Our target is the growth inhibitor PemK from Actinotalea ferrariae, or possibly one domain of it: MVSLSVEAGDLVLVSYPFSAHADEPYKPRPVLVVNAVRQGDETLLCAMVTSNERRWSRPKPGDIRIEEWQEAGLPLQSVIRTRRVWTAEHRDLIRAFGKVSGETLEAARTQLIDLITRAA

Our starting binder is a nanobody, numbered sequentially along its chain: QVQLVESGGGLVQAGGSLRLACIASGRTSSLLDMAWFRQAPGKEREFVAAIILNVGYTYYGESVKGRFTISRDNAKNTVYLQMNRLKPEDTAVYFCAAGTSERSILHRPESYDFWGQGTQVTVSS

The predicted pose of the binder on its target:
């Protein structure tokens, strides 16, 4: 089995456990890979990506519009939800379908760092 | 090698529906994605919809979202495009495409390795 190689800024589809209701073990979701990935790393830090129209028009705190969404590989206007993050393993990757700009990646990372380090 | 054959095109009145099918044959085990594109006379090919075959995840172009549905029957190596609430602007030749890459931009034609010959859809007012 050939492992999919990814790096920070990649847009990927992942299989991730989802249990908003019982009986739904996994659901494919588009995500942004946020962490620097080194050869041999097993774990990815992922932020949710959504094409929900309300999130584009009325972003919530931490949301980043992907202004370059077409060039990034997305068929619709999409938002990074930096308040919806989780870890994934390489075996959870289904495929890569795009990449955001360095500016968009930096904006997402800044939101996450602020969340982690801000004063209570 | 993979061959794609579209069917289901035709003439329909505005507001009507059509269902297109695309049957893949040959070495289909390598296929990861299938998609529909369309091309009206004098225009460039436009992305319509794509599906990731192993998980059934779907993508839609803005102009067809909410009206068209892509689906699959992996046992038959077939994808479908259900087109509802058709408009004259949907008039085009519809092409089926299939790709083998784990890394590709699904709405770009260059991401697909195999193409059908197309089926004409004409929507009259």
């Amino acid at each position: 089995m050939v492992s999919l190689s990814v790096e920070a800024g990649d847009l990927v589809l992942v299989s991730y456990p989802f249990s908003a209701h019982a009986d739904e073990p996994y659901k494919p979701r588009p995500v942004l890979v946020v962490n620097a990935v080194r050869q041999g790393d097993e774990t990815l830090l992922c932020a949710m990506v959504t094409s929900n129209e309300r999130r584009w028009s009325r972003p919530k705190p931490g949301d980043i519009r992907i202004e370059e969404w077409q060039e990034a590989g997305l068929p619709l206007q999409s938002v990074i939800r930096t308040r919806r993050v989780w870890t994934a393993e390489h075996r959870d990757l289904i495929r890569a379908f795009g990449k955001v700009s360095g500016e968009t990646l930096e904006a997402a990372r800044t939101q996450l760092i602020d969340l982690i380090t801000r004063a209570a | 090698q993979v061959q794609l054959v579209e069917s289901g095109g035709g003439l329909v009145q505005a507001g009507g529906s059509l269902r297109l099918a695309c049957i893949a044959s040959g070495r289909t085990s390598s296929l990861l994605d299938m998609a529909w594109f369309r091309q009206a006379p004098g225009k460039e090919r436009e992305f319509v919809a794509a599906i990731i075959l192993n998980v059934g995840y779907t993508y839609y172009g803005e102009s067809v979202k909410g009206r068209f549905t892509i689906s699959r029957d992996n046992a038959k190596n077939t994808v479908y495009l259900q087109m509802n609430r058709l408009k004259p602007e949907d008039t085009a030749v519809y092409f089926c495409a299939a790709g083998t890459s784990e890394r590709s931009i699904l709405h770009r034609p260059e991401s697909y390795d195999f193409w059908g010959q197309g089926t004409q859809v004409t929507v009259s007012s």

Every structure and binding effect you will meet here is predicted by computer, not measured at the bench.

We begin with R108F, in the binder's CDR3, where Arg108 only grazes the target's Gln70 and Glu71. Should R108F be made, recognition of the target is predicted to deteriorate sharply. The variant has no reliable docked position, and such faint contacts hardly explain so large a loss. The starting design remains the template, the best design so far, on which each step builds.

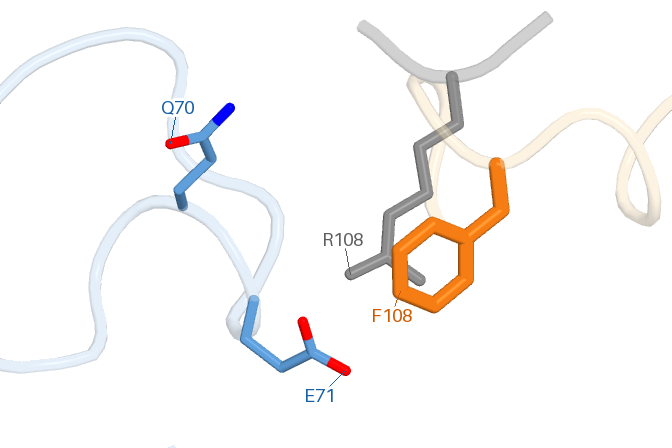
R108F beside the target's Gln70 and Glu71, with the old side chain gray, the new one orange and target residues blue. These views use one predicted model apiece and draw its polar contacts as dashes; the discussion ignores those that don't recur across predictions.

The next step is S101V, also in CDR3. Ser101 makes a hydrogen bond through its backbone to the target's Arg95. In the mutant, predicted binding is diminished, and the model cannot place the binder with confidence. Valine has the same backbone atoms, so the effect may be indirect, with its branched side chain disturbing the shape of the loop.

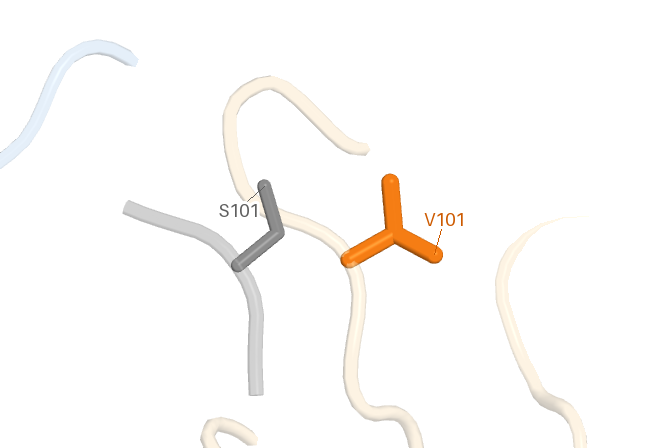
S101V, with no target residue close enough to be drawn.

Now two substitutions together, Y57L and E102I. Tyr57, in CDR2, rests against the target's Leu13 and Pro30, while Glu102, in CDR3, is hydrogen-bonded to the target's Ala96, backbone to backbone. After this pair, the binder is expected to bind far more loosely. No dependable complex emerges, and we cannot divide the blame between the two.

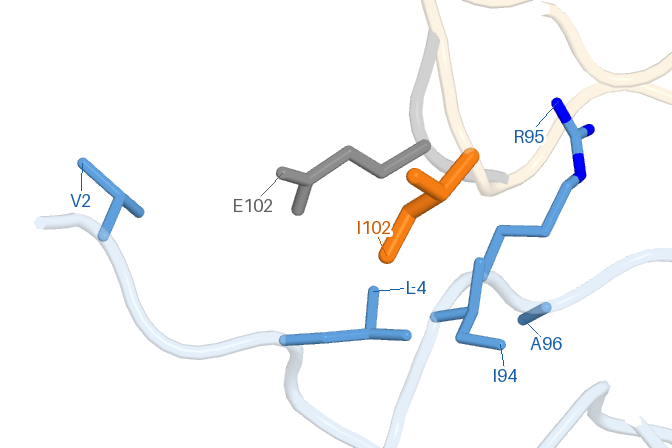
E102I laid onto the earlier design's pose, with the target's Val2, Leu4, Ile94, Arg95 and Ala96.

Y57T changes that tyrosine alone, putting a small polar side chain where the ring meets the target's Leu13 and Pro30. The predicted outcome is a binder far looser than the template, with no trustworthy pose. Aromatic rings sit well against proline and leucine, and threonine is probably too short to cover that surface.

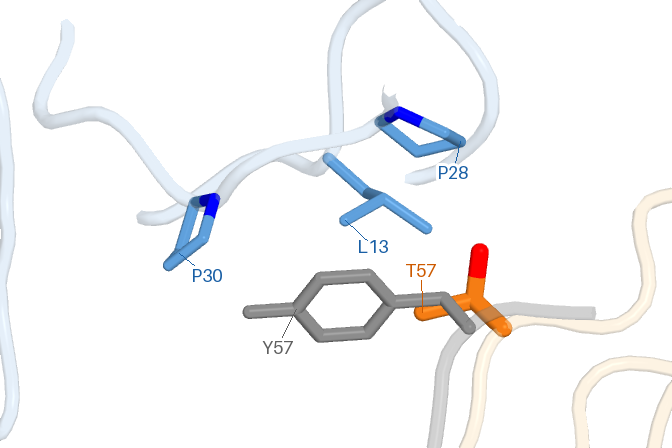
Y57T with the target's Leu13, Pro28 and Pro30.

Back in CDR3, we try S104P. Ser104 makes two hydrogen bonds to the target's Arg95, one through its own backbone, and also pairs with the backbone of Ala96. Per the model, binding after S104P moves steeply downward, and the binder's placement becomes uncertain. Proline has neither a hydroxyl nor a backbone NH, so it probably cannot sustain this network.

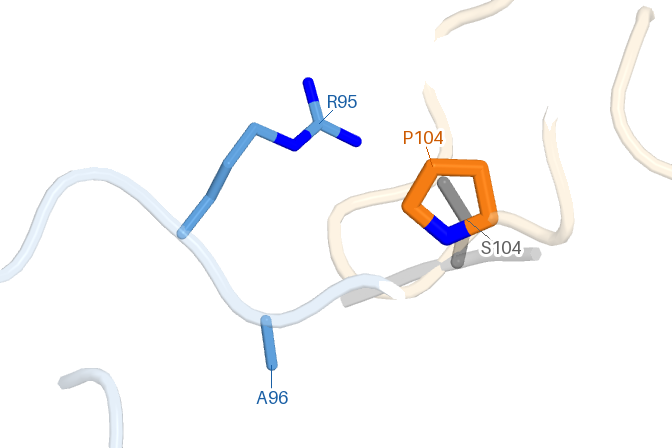
S104P with the target's Arg95 and Ala96.

Y59D takes us to CDR2, where Tyr59 lies against the target's Pro75. Should we make it, the model expects recognition to deteriorate. Aspartate still reaches Pro75, but the binder's Phe47 loses that same proline, Tyr57 loses the target's Pro30, and Ser104 loses its backbone bond to Arg95. A short, charged side chain seems a poor fit for this nonpolar patch, and the ring may also have supported its neighbors.

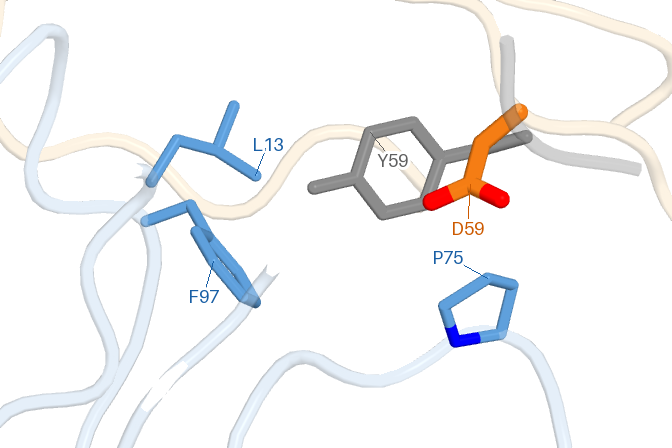
Y59D with the target's Leu13, Pro75 and Phe97.

Next is V55L, in the same loop. Val55 nestles against the target's Pro28 and Ile94. The mutant shows greatly diminished binding in the prediction, and no convincing docked arrangement. Leucine is hydrophobic too, so the likelier problem is shape: it reaches farther than valine and may crowd the site.

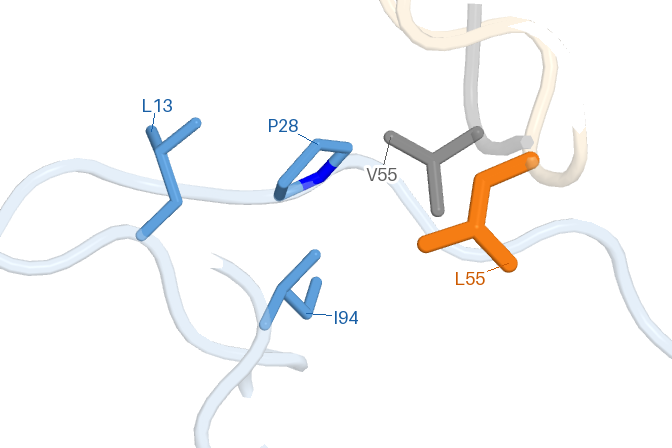
V55L with the target's Leu13, Pro28 and Ile94.

I52V removes a single carbon from Ile52, a CDR2 residue that leans on the target's Arg95. After I52V, the binder likely binds tighter, by the model's estimate. Valine keeps the contact with Arg95 and adds one with the target's Leu13. Perhaps the smaller side chain lets the loop settle closer to the target. This design becomes the template.

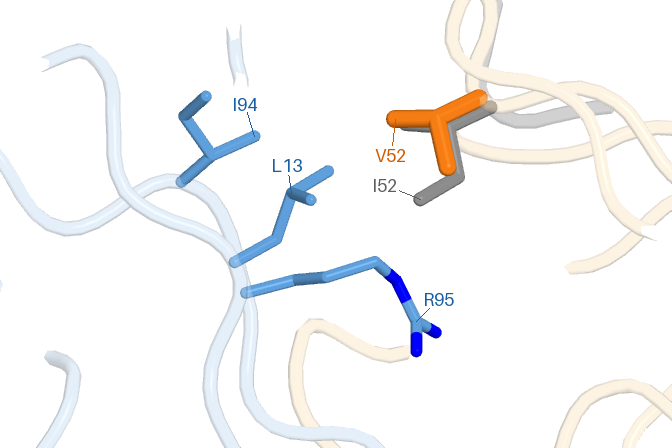
I52V with the target's Leu13, Ile94 and Arg95.

We turn to CDR1 with D33S. Asp33 forms a salt bridge with the target's Arg95. For this variant, the computed outcome is much looser binding than the template's, and the complex is no longer well defined. Serine cannot balance the arginine's positive charge, which suggests that this bridge is an important anchor.

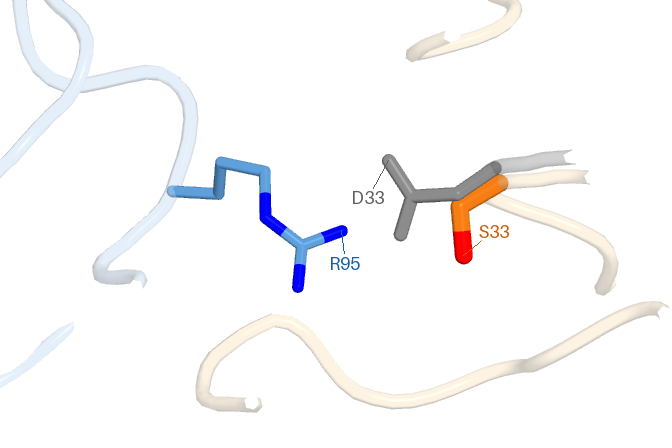
D33S with the target's Arg95.

S104F puts an aromatic ring in place of the CDR3 serine that bonds to the target's Arg95 and Ala96. Per the model, binding moves a long way down from the template. Phenylalanine keeps the backbone bond to Ala96 and touches Arg95 and Phe97, but both hydrogen bonds to Arg95 disappear. The binder's Leu32 now meets Arg95, while its Leu106 trades Arg95 for Pro75. Taken with the proline result, this suggests that new nonpolar contact cannot replace the serine's hydrogen bonds.

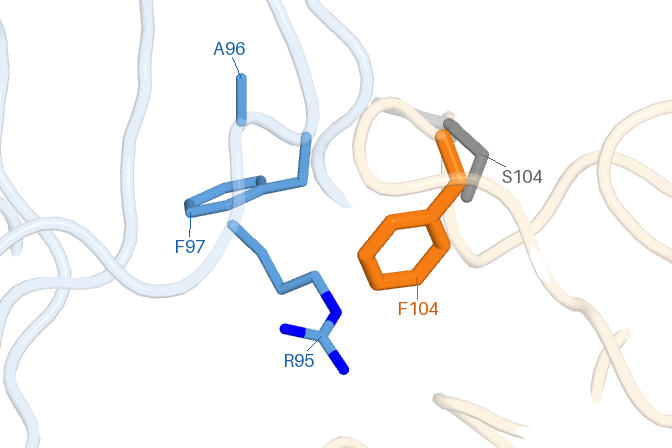
S104F with the target's Arg95, Ala96 and Phe97.

The following step combines S101T and R108P in CDR3. Ser101 has its backbone bond to the target's Arg95, and in this template Arg108 donates a hydrogen bond to the backbone of the target's Gln70. Should both be made, predicted recognition deteriorates severely, leaving no credible pose. Threonine is branched like the valine we tried at 101, and proline lacks arginine's donor groups. Either could matter, and this step cannot separate them.

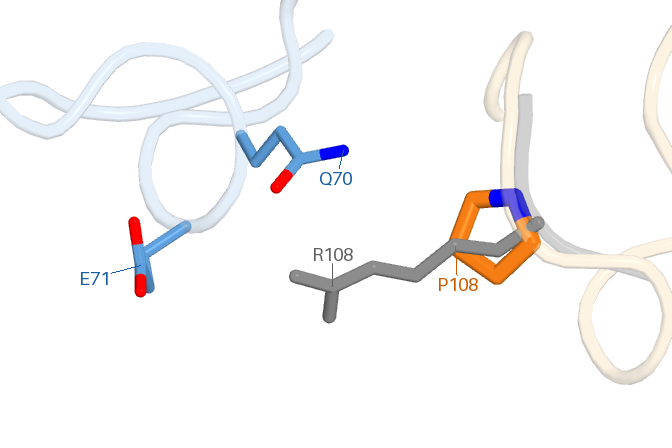
R108P laid onto the earlier design's pose, with the target's Gln70 and Glu71.

V55F brings a ring to the spot where the binder's valine meets the target's Pro28 and Ile94. The mutant's computed binding is greatly diminished, and the model finds no settled way to dock it. As with leucine, the extra bulk is probably hard to accommodate.

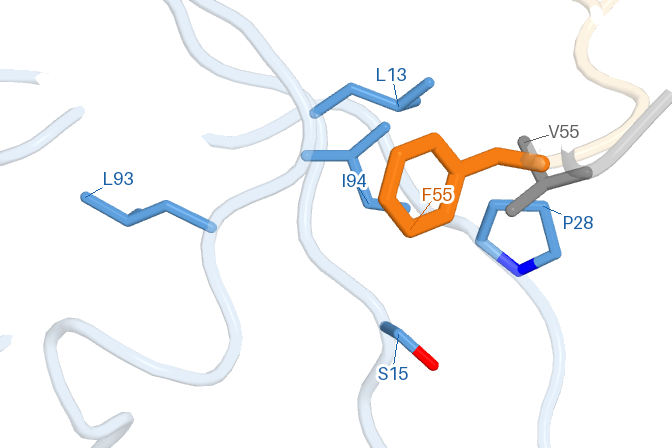
V55F laid onto the earlier design's pose, with the target's Leu13, Ser15, Pro28, Leu93 and Ile94.

Now Y57V. In the current template, Tyr57 spans the target's Leu13, Pro28 and Pro30. After Y57V, the binder is predicted to hold far more loosely, and its position is unresolved. Polar threonine and nonpolar valine thus fare alike, so I infer that the site needs the breadth of the ring.

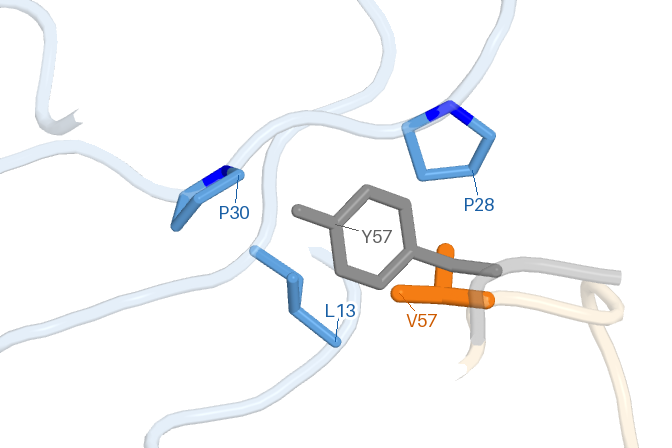
Y57V with the target's Leu13, Pro28 and Pro30.

D33E lengthens the binder's salt-bridge partner for the target's Arg95 by one carbon and keeps its charge. The modelled outcome is a binder much looser than the template, without a reliable pose. Serine removed the charge and glutamate moves it, so the bridge appears to need both the charge and the short reach of aspartate.

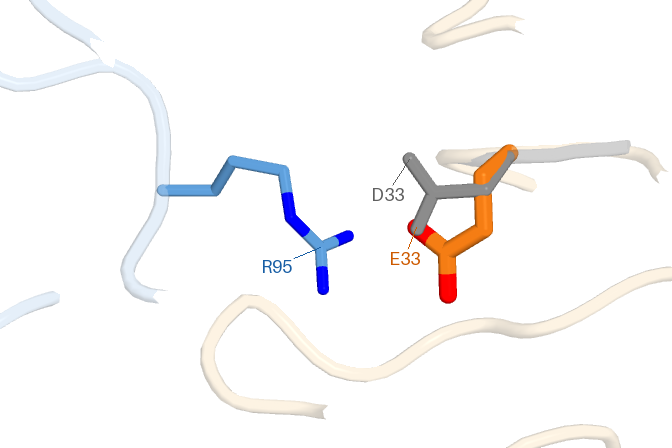
D33E with the target's Arg95.

We come to E102L and I105K, made together in CDR3. Glu102 touches the target's Leu4 and pairs with the backbone of Ala96, while Ile105 rests on the target's Gly73. Per the model, binding after this pair moves upward. Leu102 keeps both of the glutamate's contacts and adds the target's Val2. Lys105 stays on Gly73 and gains a hydrogen bond to the backbone of the target's Glu71. Leucine plausibly suits the target's nonpolar N-terminus, and lysine offers a donor that isoleucine lacks, but neither is tested alone. The earlier isoleucine at 102 came paired with Y57L, so it offers no clean comparison. Both substitutions enter the template.

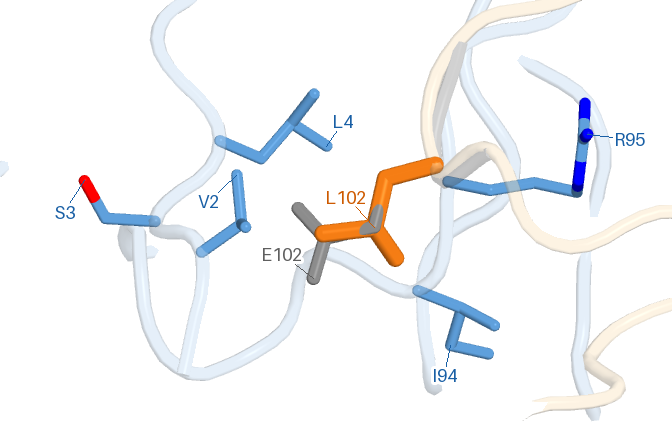
E102L with the target's Val2, Ser3, Leu4, Ile94 and Arg95.

Y59F takes only the hydroxyl from Tyr59, the CDR2 residue lying on the target's Pro75. Should it be made, recognition is expected to improve. Phenylalanine retains Pro75 and also meets the target's Phe97. Set beside the aspartate result, this suggests that the patch favors a ring with no polar group. We carry Y59F into the template.

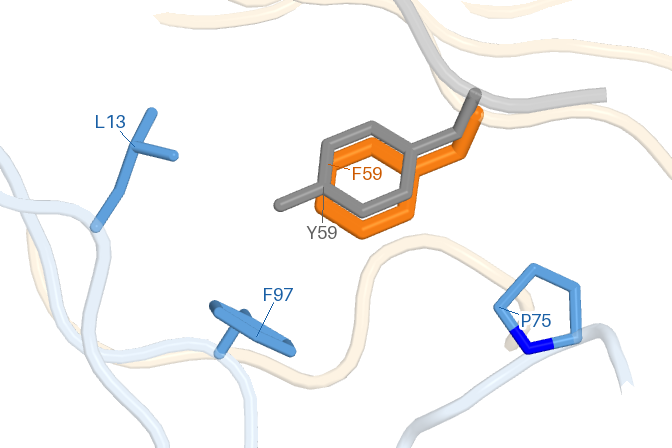
Y59F with the target's Leu13, Pro75 and Phe97.

V55F now returns on this newer template, where Val55 still touches the target's Pro28 and Ile94. In this mutant, predicted binding is diminished. This time we do have a pose, in which the ring reaches the same two residues and gains no new partner. Meanwhile, the binder's Glu62 comes close to the target's Glu53, placing like charges together. The added bulk may shift how the binder sits, and we keep valine.

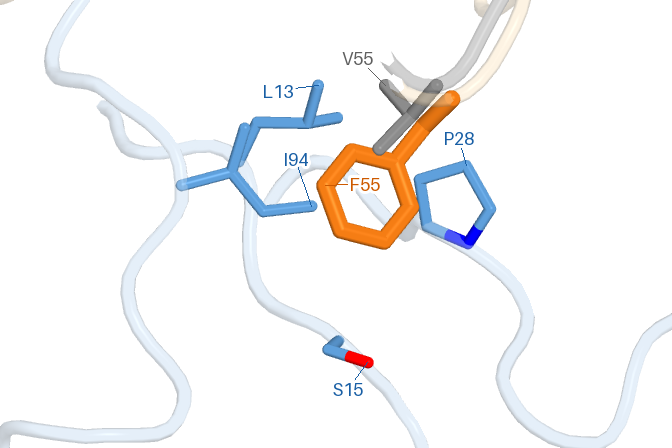
V55F with the target's Leu13, Ser15, Pro28 and Ile94.

K105W replaces the CDR3 lysine that touches the target's Gly73 and bonds to the backbone of Glu71. After K105W, the model has the binder holding more loosely. Yet tryptophan bonds to the backbones of Glu71 and Ala72 and lies against Ala72, Gly73 and Gly98, and the binder's Arg108 gains a bond to the Glu71 backbone. These contacts do not explain the loss, though giving up a positive charge near a glutamate might contribute. Lysine stays.

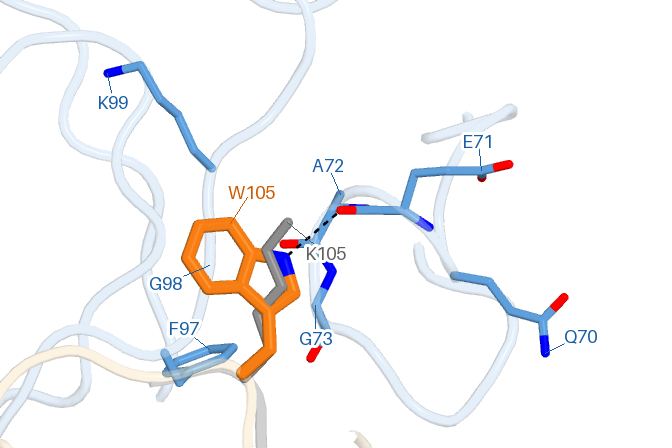
K105W with the target's Gln70, Glu71, Ala72, Gly73, Phe97, Gly98 and Lys99.

The best design overall therefore carries I52V, Y59F, E102L and I105K. It is predicted to bind far better than the starting nanobody, and its interface is modelled with confidence.

Here is its sequence: QVQLVESGGGLVQAGGSLRLACIASGRTSSLLDMAWFRQAPGKEREFVAAIVLNVGYTFYGESVKGRFTISRDNAKNTVYLQMNRLKPEDTAVYFCAAGTSLRSKLHRPESYDFWGQGTQVTVSS

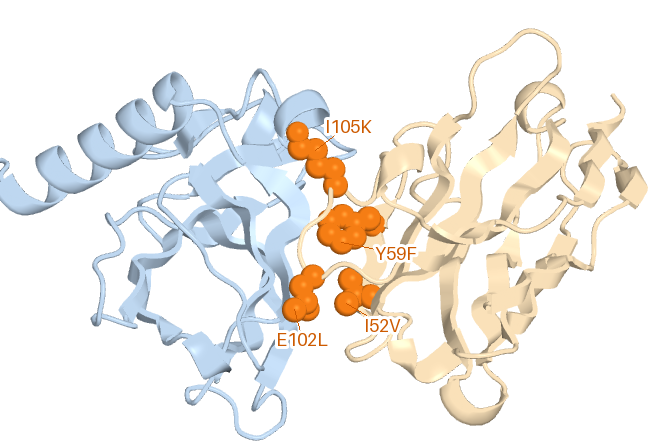
The whole final complex, with the target pale blue, the binder pale orange and the side chains that differ from the start as orange spheres.

So what does this target want from a binder? Above all, the predictions favor a close fit around its Arg95 and Ala96. The binder's Asp33 supplies the salt bridge, Ser101 and Ser104 supply hydrogen bonds, and Val52 and Leu106 lie against the arginine. Arg103, never varied here, bridges to the target's Asp10, and His107, also untested, bonds to the backbone of Gln70.

Around that center, the predictions favor nonpolar side chains of particular sizes in CDR2. That means compact valines at binder positions 52 and 55, tyrosine at 57 across the target's Leu13, Pro28 and Pro30, and phenylalanine at 59 against its Pro75 and Phe97. In CDR3, they favor keeping Arg108 and taking Leu102 and Lys105 as a pair. The leucine faces the target's N-terminus, touching Met1 in the final model, and the lysine reaches the backbone of Glu71.

On these predictions, avoid removing or lengthening the acid at 33, adding bulk at 55, shrinking the ring at 57 or putting an acid at 59. Avoid branching at 101, proline or phenylalanine at 104, and large aromatic rings at 105 and 108, even when a bigger side chain makes more contacts.